Biochemist: This site on TsaE, a tRNA threonylcarbamoyladenosine biosynthesis protein from Geobacteraceae, mixes oily side chains with charged and polar ones. How does a binder cover the first kind without leaving the second short of partners?

The target sequence is MKELISESNMSTFECGLKLGELLAPGDFVALVGELGAGKTQFVKGIAQGLCVSSDEPVCSPSYTILNIHQGRIPLYHFDLYRLADARQVSELGFDEYFFGTGAAVVEWADRLGSLLPQDNLTVFFNVESAERRKLCFQPTGSRSSELLRRLAAVLP

The starting 64-residue minibinder is DRRRRRRQQAQQALEILAKILRRAIAINERNEREGDEERRPLYQGIAILIFYQIHIIPLPLARQ

Here is the predicted structure of the unmutated complex.
Amino acid sequence: MKELISESNMSTFECGLKLGELLAPGDFVALVGELGAGKTQFVKGIAQGLCVSSDEPVCSPSYTILNIHQGRIPLYHFDLYRLADARQVSELGFDEYFFGTGAAVVEWADRLGSLLPQDNLTVFFNVESAERRKLCFQPTGSRSSELLRRLAAVLP
Amino acid sequence: DRRRRRRQQAQQALEILAKILRRAIAINERNEREGDEERRPLYQGIAILIFYQIHIIPLPLARQ
Repeated sequence: MKELISESNMSTFECGLKLGELLAPGDFVALVGELGAGKTQFVKGIAQGLCVSSDEPVCSPSYTILNIHQGRIPLYHFDLYRLADARQVSELGFDEYFFGTGAAVVEWADRLGSLLPQDNLTVFFNVESAERRKLCFQPTGSRSSELLRRLAAVLP
Repeated sequence: DRRRRRRQQAQQALEILAKILRRAIAINERNEREGDEERRPLYQGIAILIFYQIHIIPLPLARQ
């Protein structure tokens, strides 16, 4: 597990940008943290790192549950806030797209329960002050561990 | 090339969203038949907004 202290929205965005440059098809990034903790700012960075067009808005898909963005590889951006449990994820078949031709980035991934992929990179967002966030990176398998190693090599 | 790759991504995205939309509609129809009023607004909202994503806010396609 690796920790990063982010002192601003821009720092959180830049961390996401570096991760986005490294993402490969089949990567799964789980984001966990309270409302306003920086999850969506991080995803905006990821989208830029994946070369999603600047004309394409990246907002949390709280209502649609899934927005698909086109980039170097597709970005599958999920927000599970409105779902009560993993059964609703499974009924709609969202889990079928966790391991596709792009990368999945899931806000409120704690709602997944047993649907959470065994090999994933989880990022915990903790609010420490008005501007300060602590991001804790937890890999769970060989793929996610290598992704984190590469990310750590390019972060401050 | 990059333009061909972007068109393939966009087409794949539309197919995925269409499949999810059909599931949301079918679940909503089942809920109506069974009188499950508590779950109806969620699946209706999901279906409407996915339909909007497919038909009203076009996904990026490779430029001509």

Structural biologist: It lays two helices across the site. Every structure and change in binding we discuss is computed, not measured.

Biochemist: What does Q12->R do in the binder's first helix?

Structural biologist: Q12 rests against target T101 and hydrogen-bonds to it. The mutant scores level with the start. Arginine only grazes T101, so that bond seems dispensable. Q12 stays.

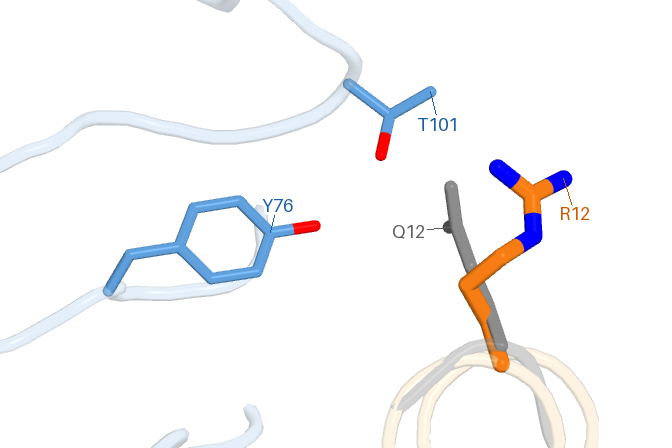
Q12->R near target Y76 and T101, with the old side chain gray, the new one orange and target residues blue. In every panel, a dashed line is a polar contact in that particular model; the discussion ignores those that don't recur across predictions.

Biochemist: And R5->K, earlier in that helix?

Structural biologist: R5 hydrogen-bonds to the backbone of target G71 and R72. The predicted effect is neutral. Lysine keeps the charge and the bond to R72, which may be enough. R5 stays.

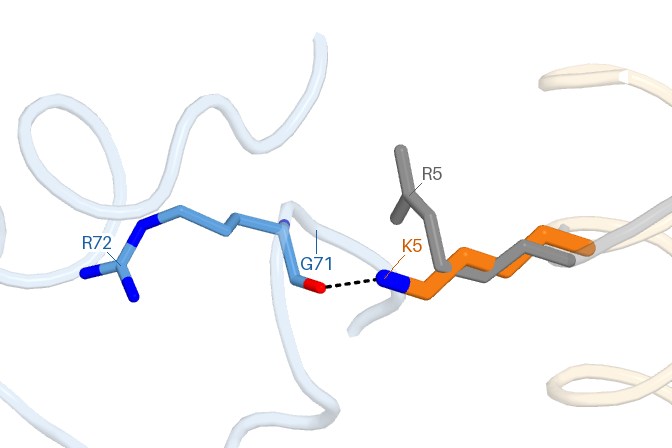
R5->K beside target G71 and R72.

Biochemist: What about N31->Y, toward the far end?

Structural biologist: N31 has no lasting contact with the target. This mutant scores above the start and becomes the best design so far. Tyrosine just brushes target E91, while binder R6 gains a bond to the target's C51 backbone and binder Q9 settles against target Q70. These contacts don't clearly explain the gain.

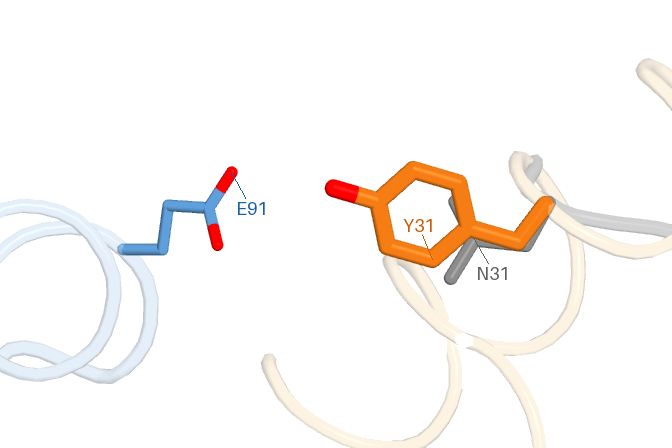
N31->Y near target E91.

Biochemist: Building on Y31, how does K19->F/Y43->F fare?

Structural biologist: K19 skims target Y97. Y43, in the second helix, hydrogen-bonds to target E91 and leans on target L92. The predicted effect is negative. No reliable binding arrangement emerges, and this pair alone can't separate the lost charge from the lost hydroxyl.

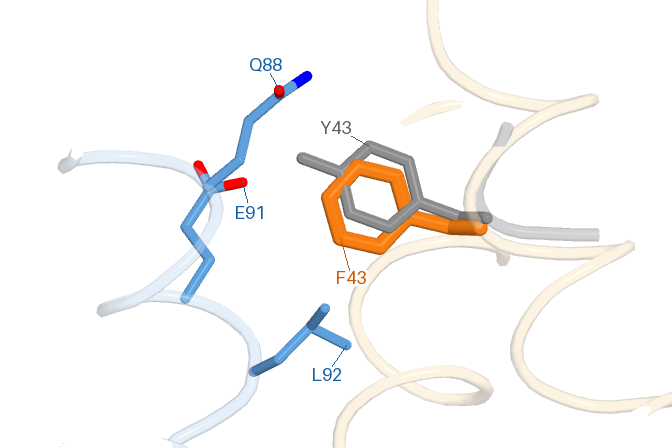
Y43->F with target Q88, E91 and L92.

Biochemist: Suppose the substitution is Y43->R?

Structural biologist: That replaces the same partner of target E91 and L92, and it scores far below the best design so far. The model can't place the binder with confidence. Arginine could in principle pair with glutamate, but I infer that a flexible cation is no substitute for a rigid ring carrying a hydroxyl.

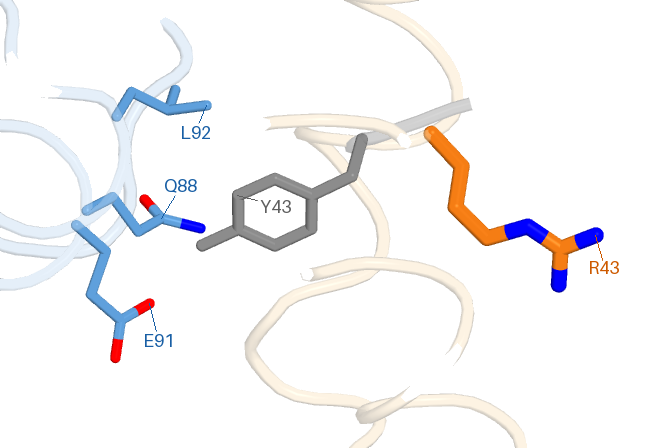
Y43->R with target Q88, E91 and L92.

Biochemist: What does reversing a charge with R5->E do?

Structural biologist: In the current design, R5 only brushes target G71 and R72. The score is essentially unchanged. Glutamate makes no persistent contact, and with lysine also tolerated, this position probably contributes little. R5 stays.

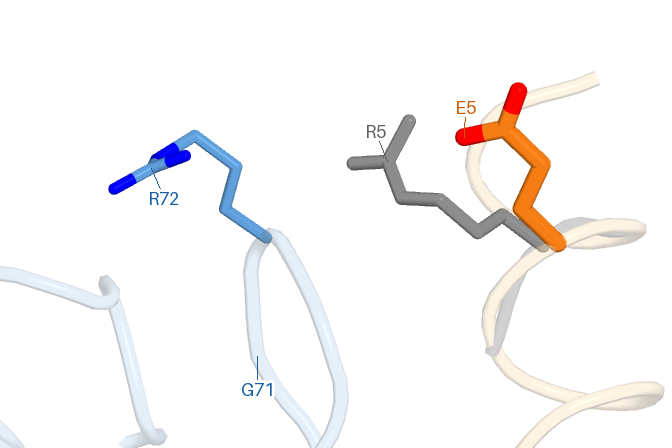
R5->E near target G71 and R72.

Biochemist: How about Q9->M/L17->I?

Structural biologist: Q9 lies against target Q70 and P74 and bonds to the target's G71 backbone, while L17 covers target I68. The mutant scores below the best design so far. Its placement is uncertain, so contacts offer no explanation. Methionine gives up the amide and isoleucine branches closer to the backbone, and either could matter.

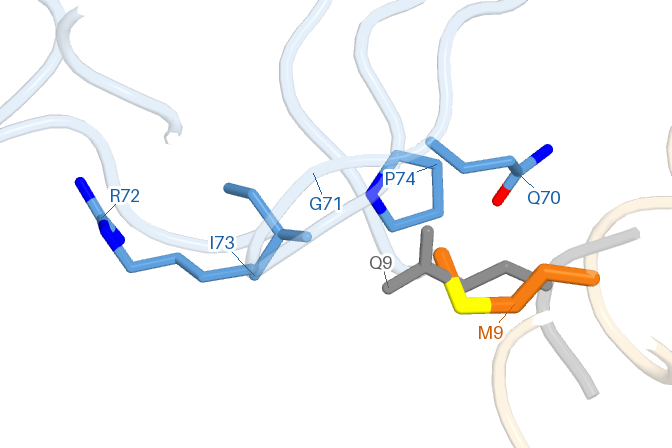
Q9->M beside target Q70 through P74.

Biochemist: And Y43->F by itself?

Structural biologist: Y43 has its hydroxyl on target E91 and its ring on target L92. The predicted effect is negative. Phenylalanine still meets L92 and touches target Q88, but it cannot bond to E91. Since only the hydroxyl is removed, that bond probably matters.

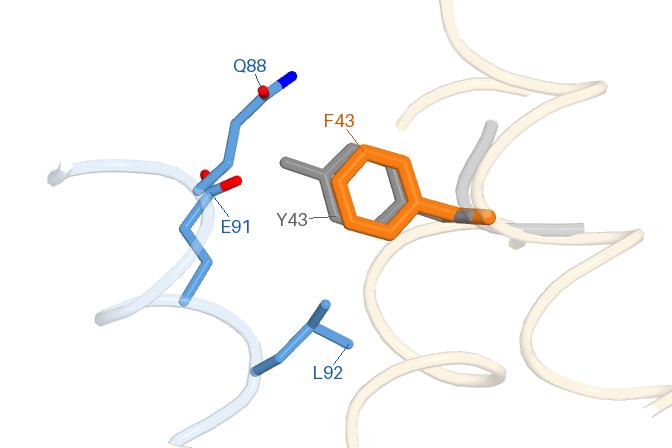
Y43->F among target Q88, E91 and L92.

Biochemist: What happens with Q9->L/E37->G?

Structural biologist: Q9 contacts target Q70, G71 and P74, whereas E37, in the loop between the binder's helices, has no regular partner on the target. This one scores far below the best design so far. No dependable complex is predicted. Leucine removes a polar group and glycine may loosen the loop, but I can't apportion the loss.

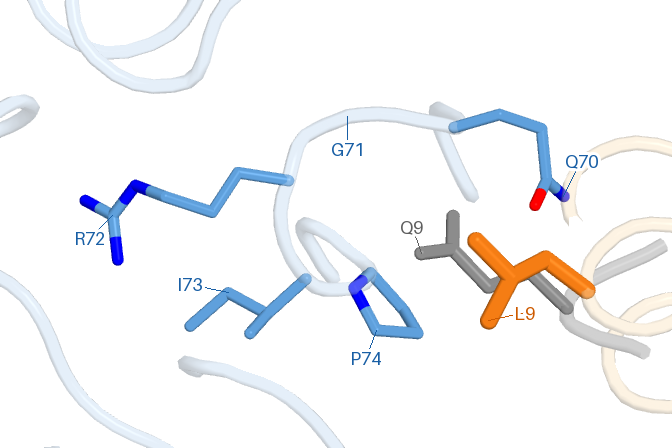
Q9->L beside target Q70 through P74.

Biochemist: And Q9->N/L42->W?

Structural biologist: Q9 has those same partners, and L42, in the second helix, lightly touches target R82, L83 and Q88. The predicted effect is neutral, so neither substitution is kept. Asparagine merely grazes target T101, while tryptophan spreads over target I65, Q88 and L92. Binder I46 shifts from target I65 to T64, and binder I16 leaves target I68. Gains and losses may cancel.

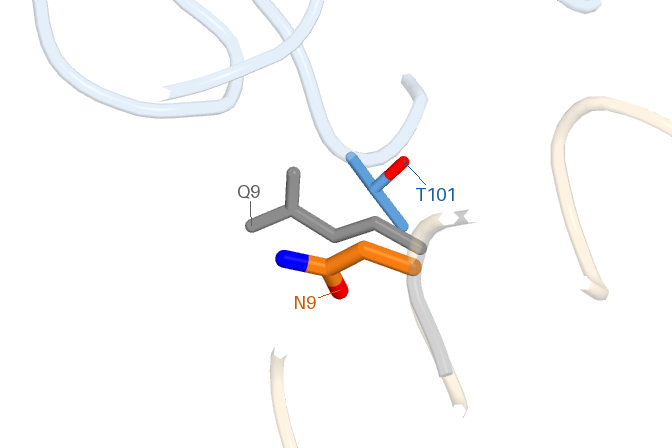
Q9->N near target T101, with the old binder laid onto the new pose.

Biochemist: What does R30->H do in the first helix?

Structural biologist: R30 forms a salt bridge with target E91. The mutant scores on a par with the best design so far. Histidine makes no steady contact, and the backbone of binder A10 picks up a bond to target Q70. The bridge looks expendable, perhaps because water competes for it. R30 stays.

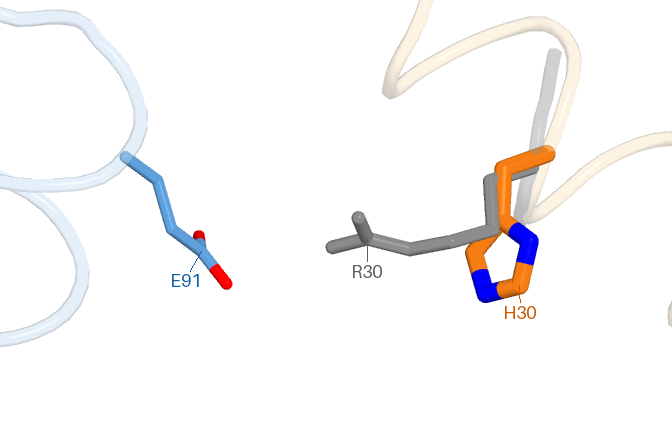
R30->H near target E91.

Biochemist: How does I16->F fare?

Structural biologist: I16 nestles among target I68, Y76 and Y97. Here the predicted effect is negative. Phenylalanine keeps those partners and reaches target L66, but binder I20 loses target Y97 and binder Q53 loses its bond to target N67. The larger ring may disturb its neighbours' fit.

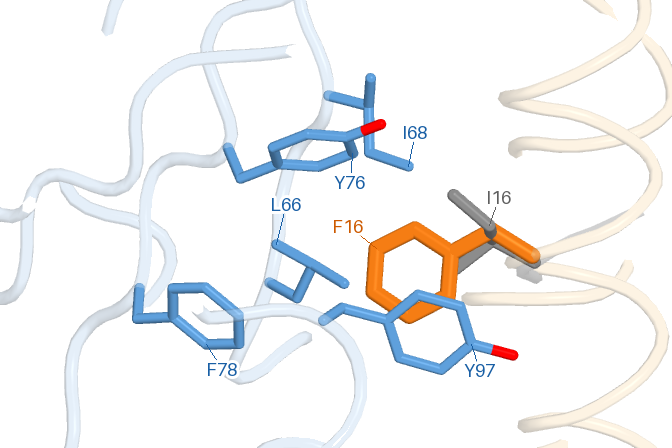
I16->F among target L66, I68, Y76, F78 and Y97.

Biochemist: What about I16->M/I27->R?

Structural biologist: I16 occupies that same hollow, and I27 lies over target E91 and L92. Together the substitutions score below the best design so far. Methionine keeps target Y76 and Y97, adding a bond from its backbone to Y97, but loses target I68. Arginine keeps E91 but loses L92, and binder R30's salt bridge disappears. Poorer hydrophobic coverage at either position could be responsible.

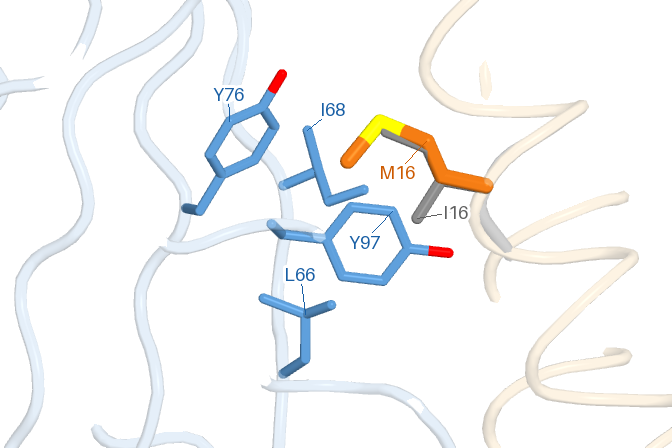
I16->M among target L66, I68, Y76 and Y97.

Biochemist: And L17->F?

Structural biologist: L17 rests on I68, in a target strand. The predicted effect is positive, making this the best design so far. Phenylalanine covers both I68 and target L66. Binder Q53 loses its bonds to the target's L66 backbone and N67, so the broader nonpolar contact apparently outweighs them.

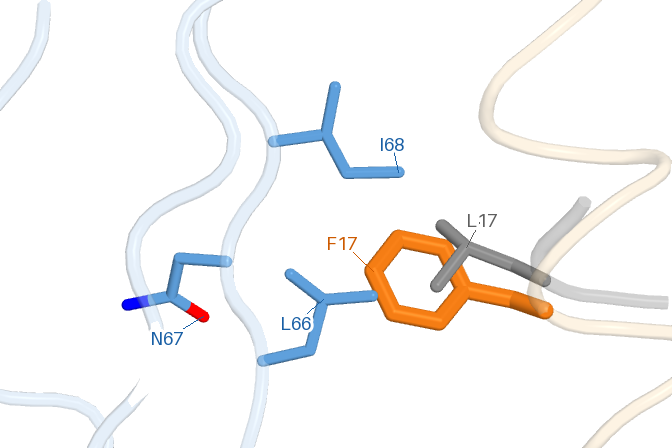
L17->F beside target L66, N67 and I68.

Biochemist: With Y31 and F17 in place, what does Y43->F do?

Structural biologist: Y43 now hydrogen-bonds to both Q88 and E91 of the target and leans on its L92. The mutant scores far below the best design so far. The ring stays against Q88 and L92, but the bonds are gone, which again points to the hydroxyl.

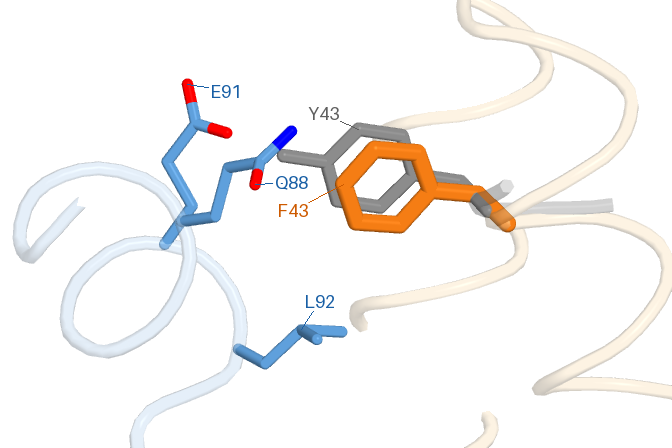
Y43->F beside target Q88, E91 and L92.

Biochemist: How about Q9->E?

Structural biologist: Q9 still touches target Q70 and P74 and bonds to the G71 backbone. The score hardly moves, so Q9 stays. Glutamate retains only Q70. Farther off, binder Y31 bonds to target R87, and binder R30 comes close to that same positive charge. As with asparagine, giving up the G71 bond seems tolerable.

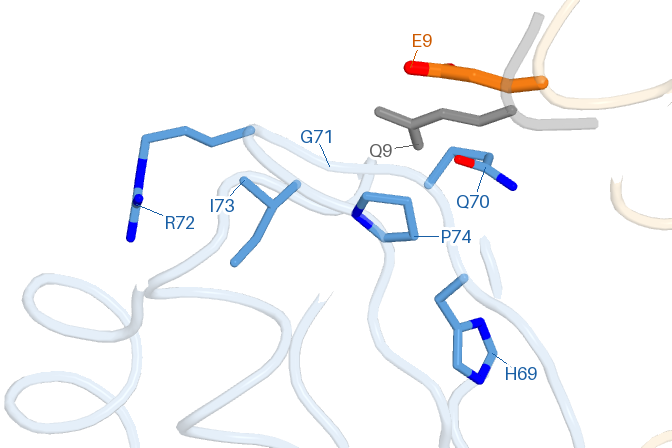
Q9->E beside target H69 through P74.

Biochemist: What does G45->N/L49->A do in the second helix?

Structural biologist: G45 has no stable target contact, and L49 sits against Y63 in a target loop. The predicted effect is strongly positive, and both substitutions enter the best design so far. N45 and A49 each touch Y63, and binder L42 and I46 now join them, although binder Q9 lets go of target G71 and P74. Alanine may make room for the ring, while replacing glycine may steady the helix and add contact surface. Neither can be credited separately.

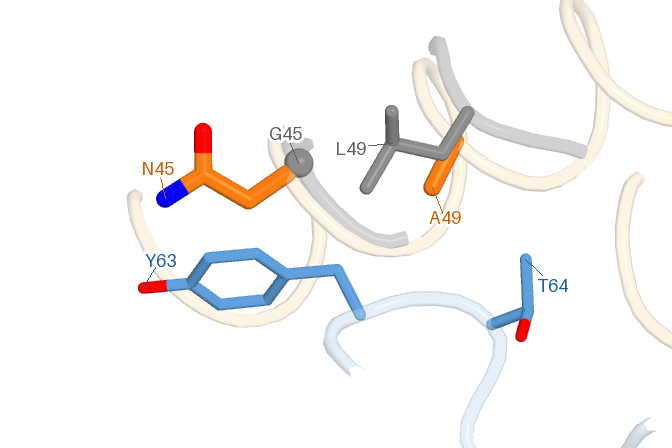
G45->N/L49->A beside target Y63 and T64.

Biochemist: And Y43->F on that design?

Structural biologist: Y43 bonds to target Q88 and E91 and lies against both, as well as target L92. It scores below the best design so far once mutated. Phenylalanine keeps Q88 and L92 as neighbours but loses the bonds and E91, and binder L42 slips off target L83. The hydroxyl appears to matter here too, so Y43 stays.

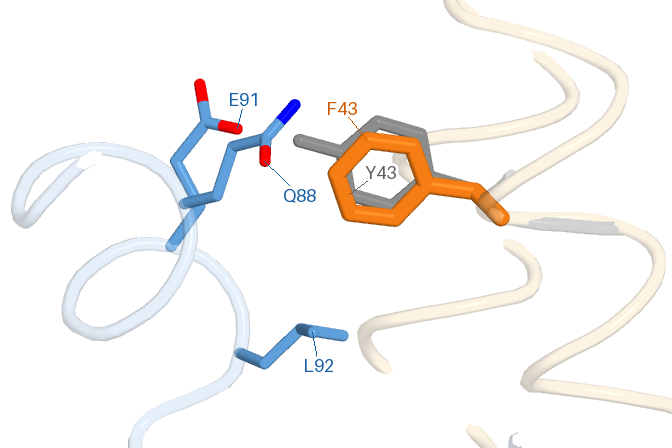
Y43->F against target Q88, E91 and L92.

Biochemist: Which design comes out best overall?

Structural biologist: The one carrying L17->F/N31->Y/G45->N/L49->A. It scores far above the start, and its interface is predicted with confidence.

Its sequence is DRRRRRRQQAQQALEIFAKILRRAIAINERYEREGDEERRPLYQNIAIAIFYQIHIIPLPLARQ

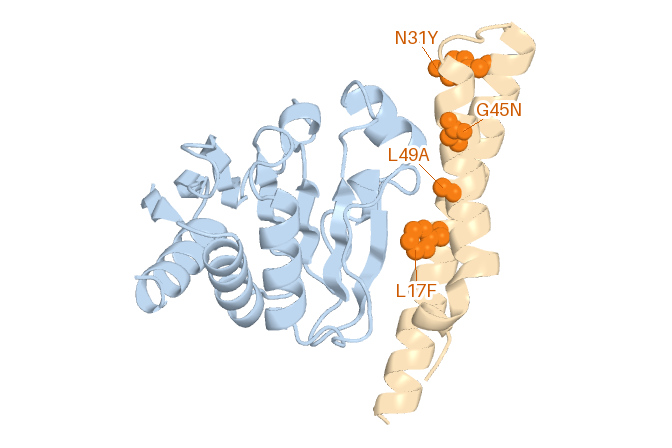
The whole final complex, with the target pale blue, the binder pale orange and the side chains that differ from the start as orange spheres.

Biochemist: So what does this target want from a binder?

Structural biologist: The predictions favor a nonpolar face on the first helix: compact I16 among target I68, Y76 and Y97, and aromatic F17 across target L66 and I68. Binder I20 covers target F94 and Y97, and binder R23 pairs with target E96, though neither is varied here. Binder I27 lies over target E91 and L92.

On the second helix, they favor tyrosine at 43, with its ring on target L92 and its hydroxyl bonded to target Q88 and E91. They also favor N45 and A49 as a pair, gathered with L42 and I46 around target Y63. Binder Y31 helps for unclear reasons, while binder positions 5, 12 and 30 tolerate the polar replacements tried.

They disfavor phenylalanine or arginine at binder position 43 and phenylalanine at 16. Nonpolar residues at 9 and methionine at 16 deserve caution, though they appear only in double mutants. Avoid adding bulk for its own sake, and avoid taking away the hydroxyl that partners target E91.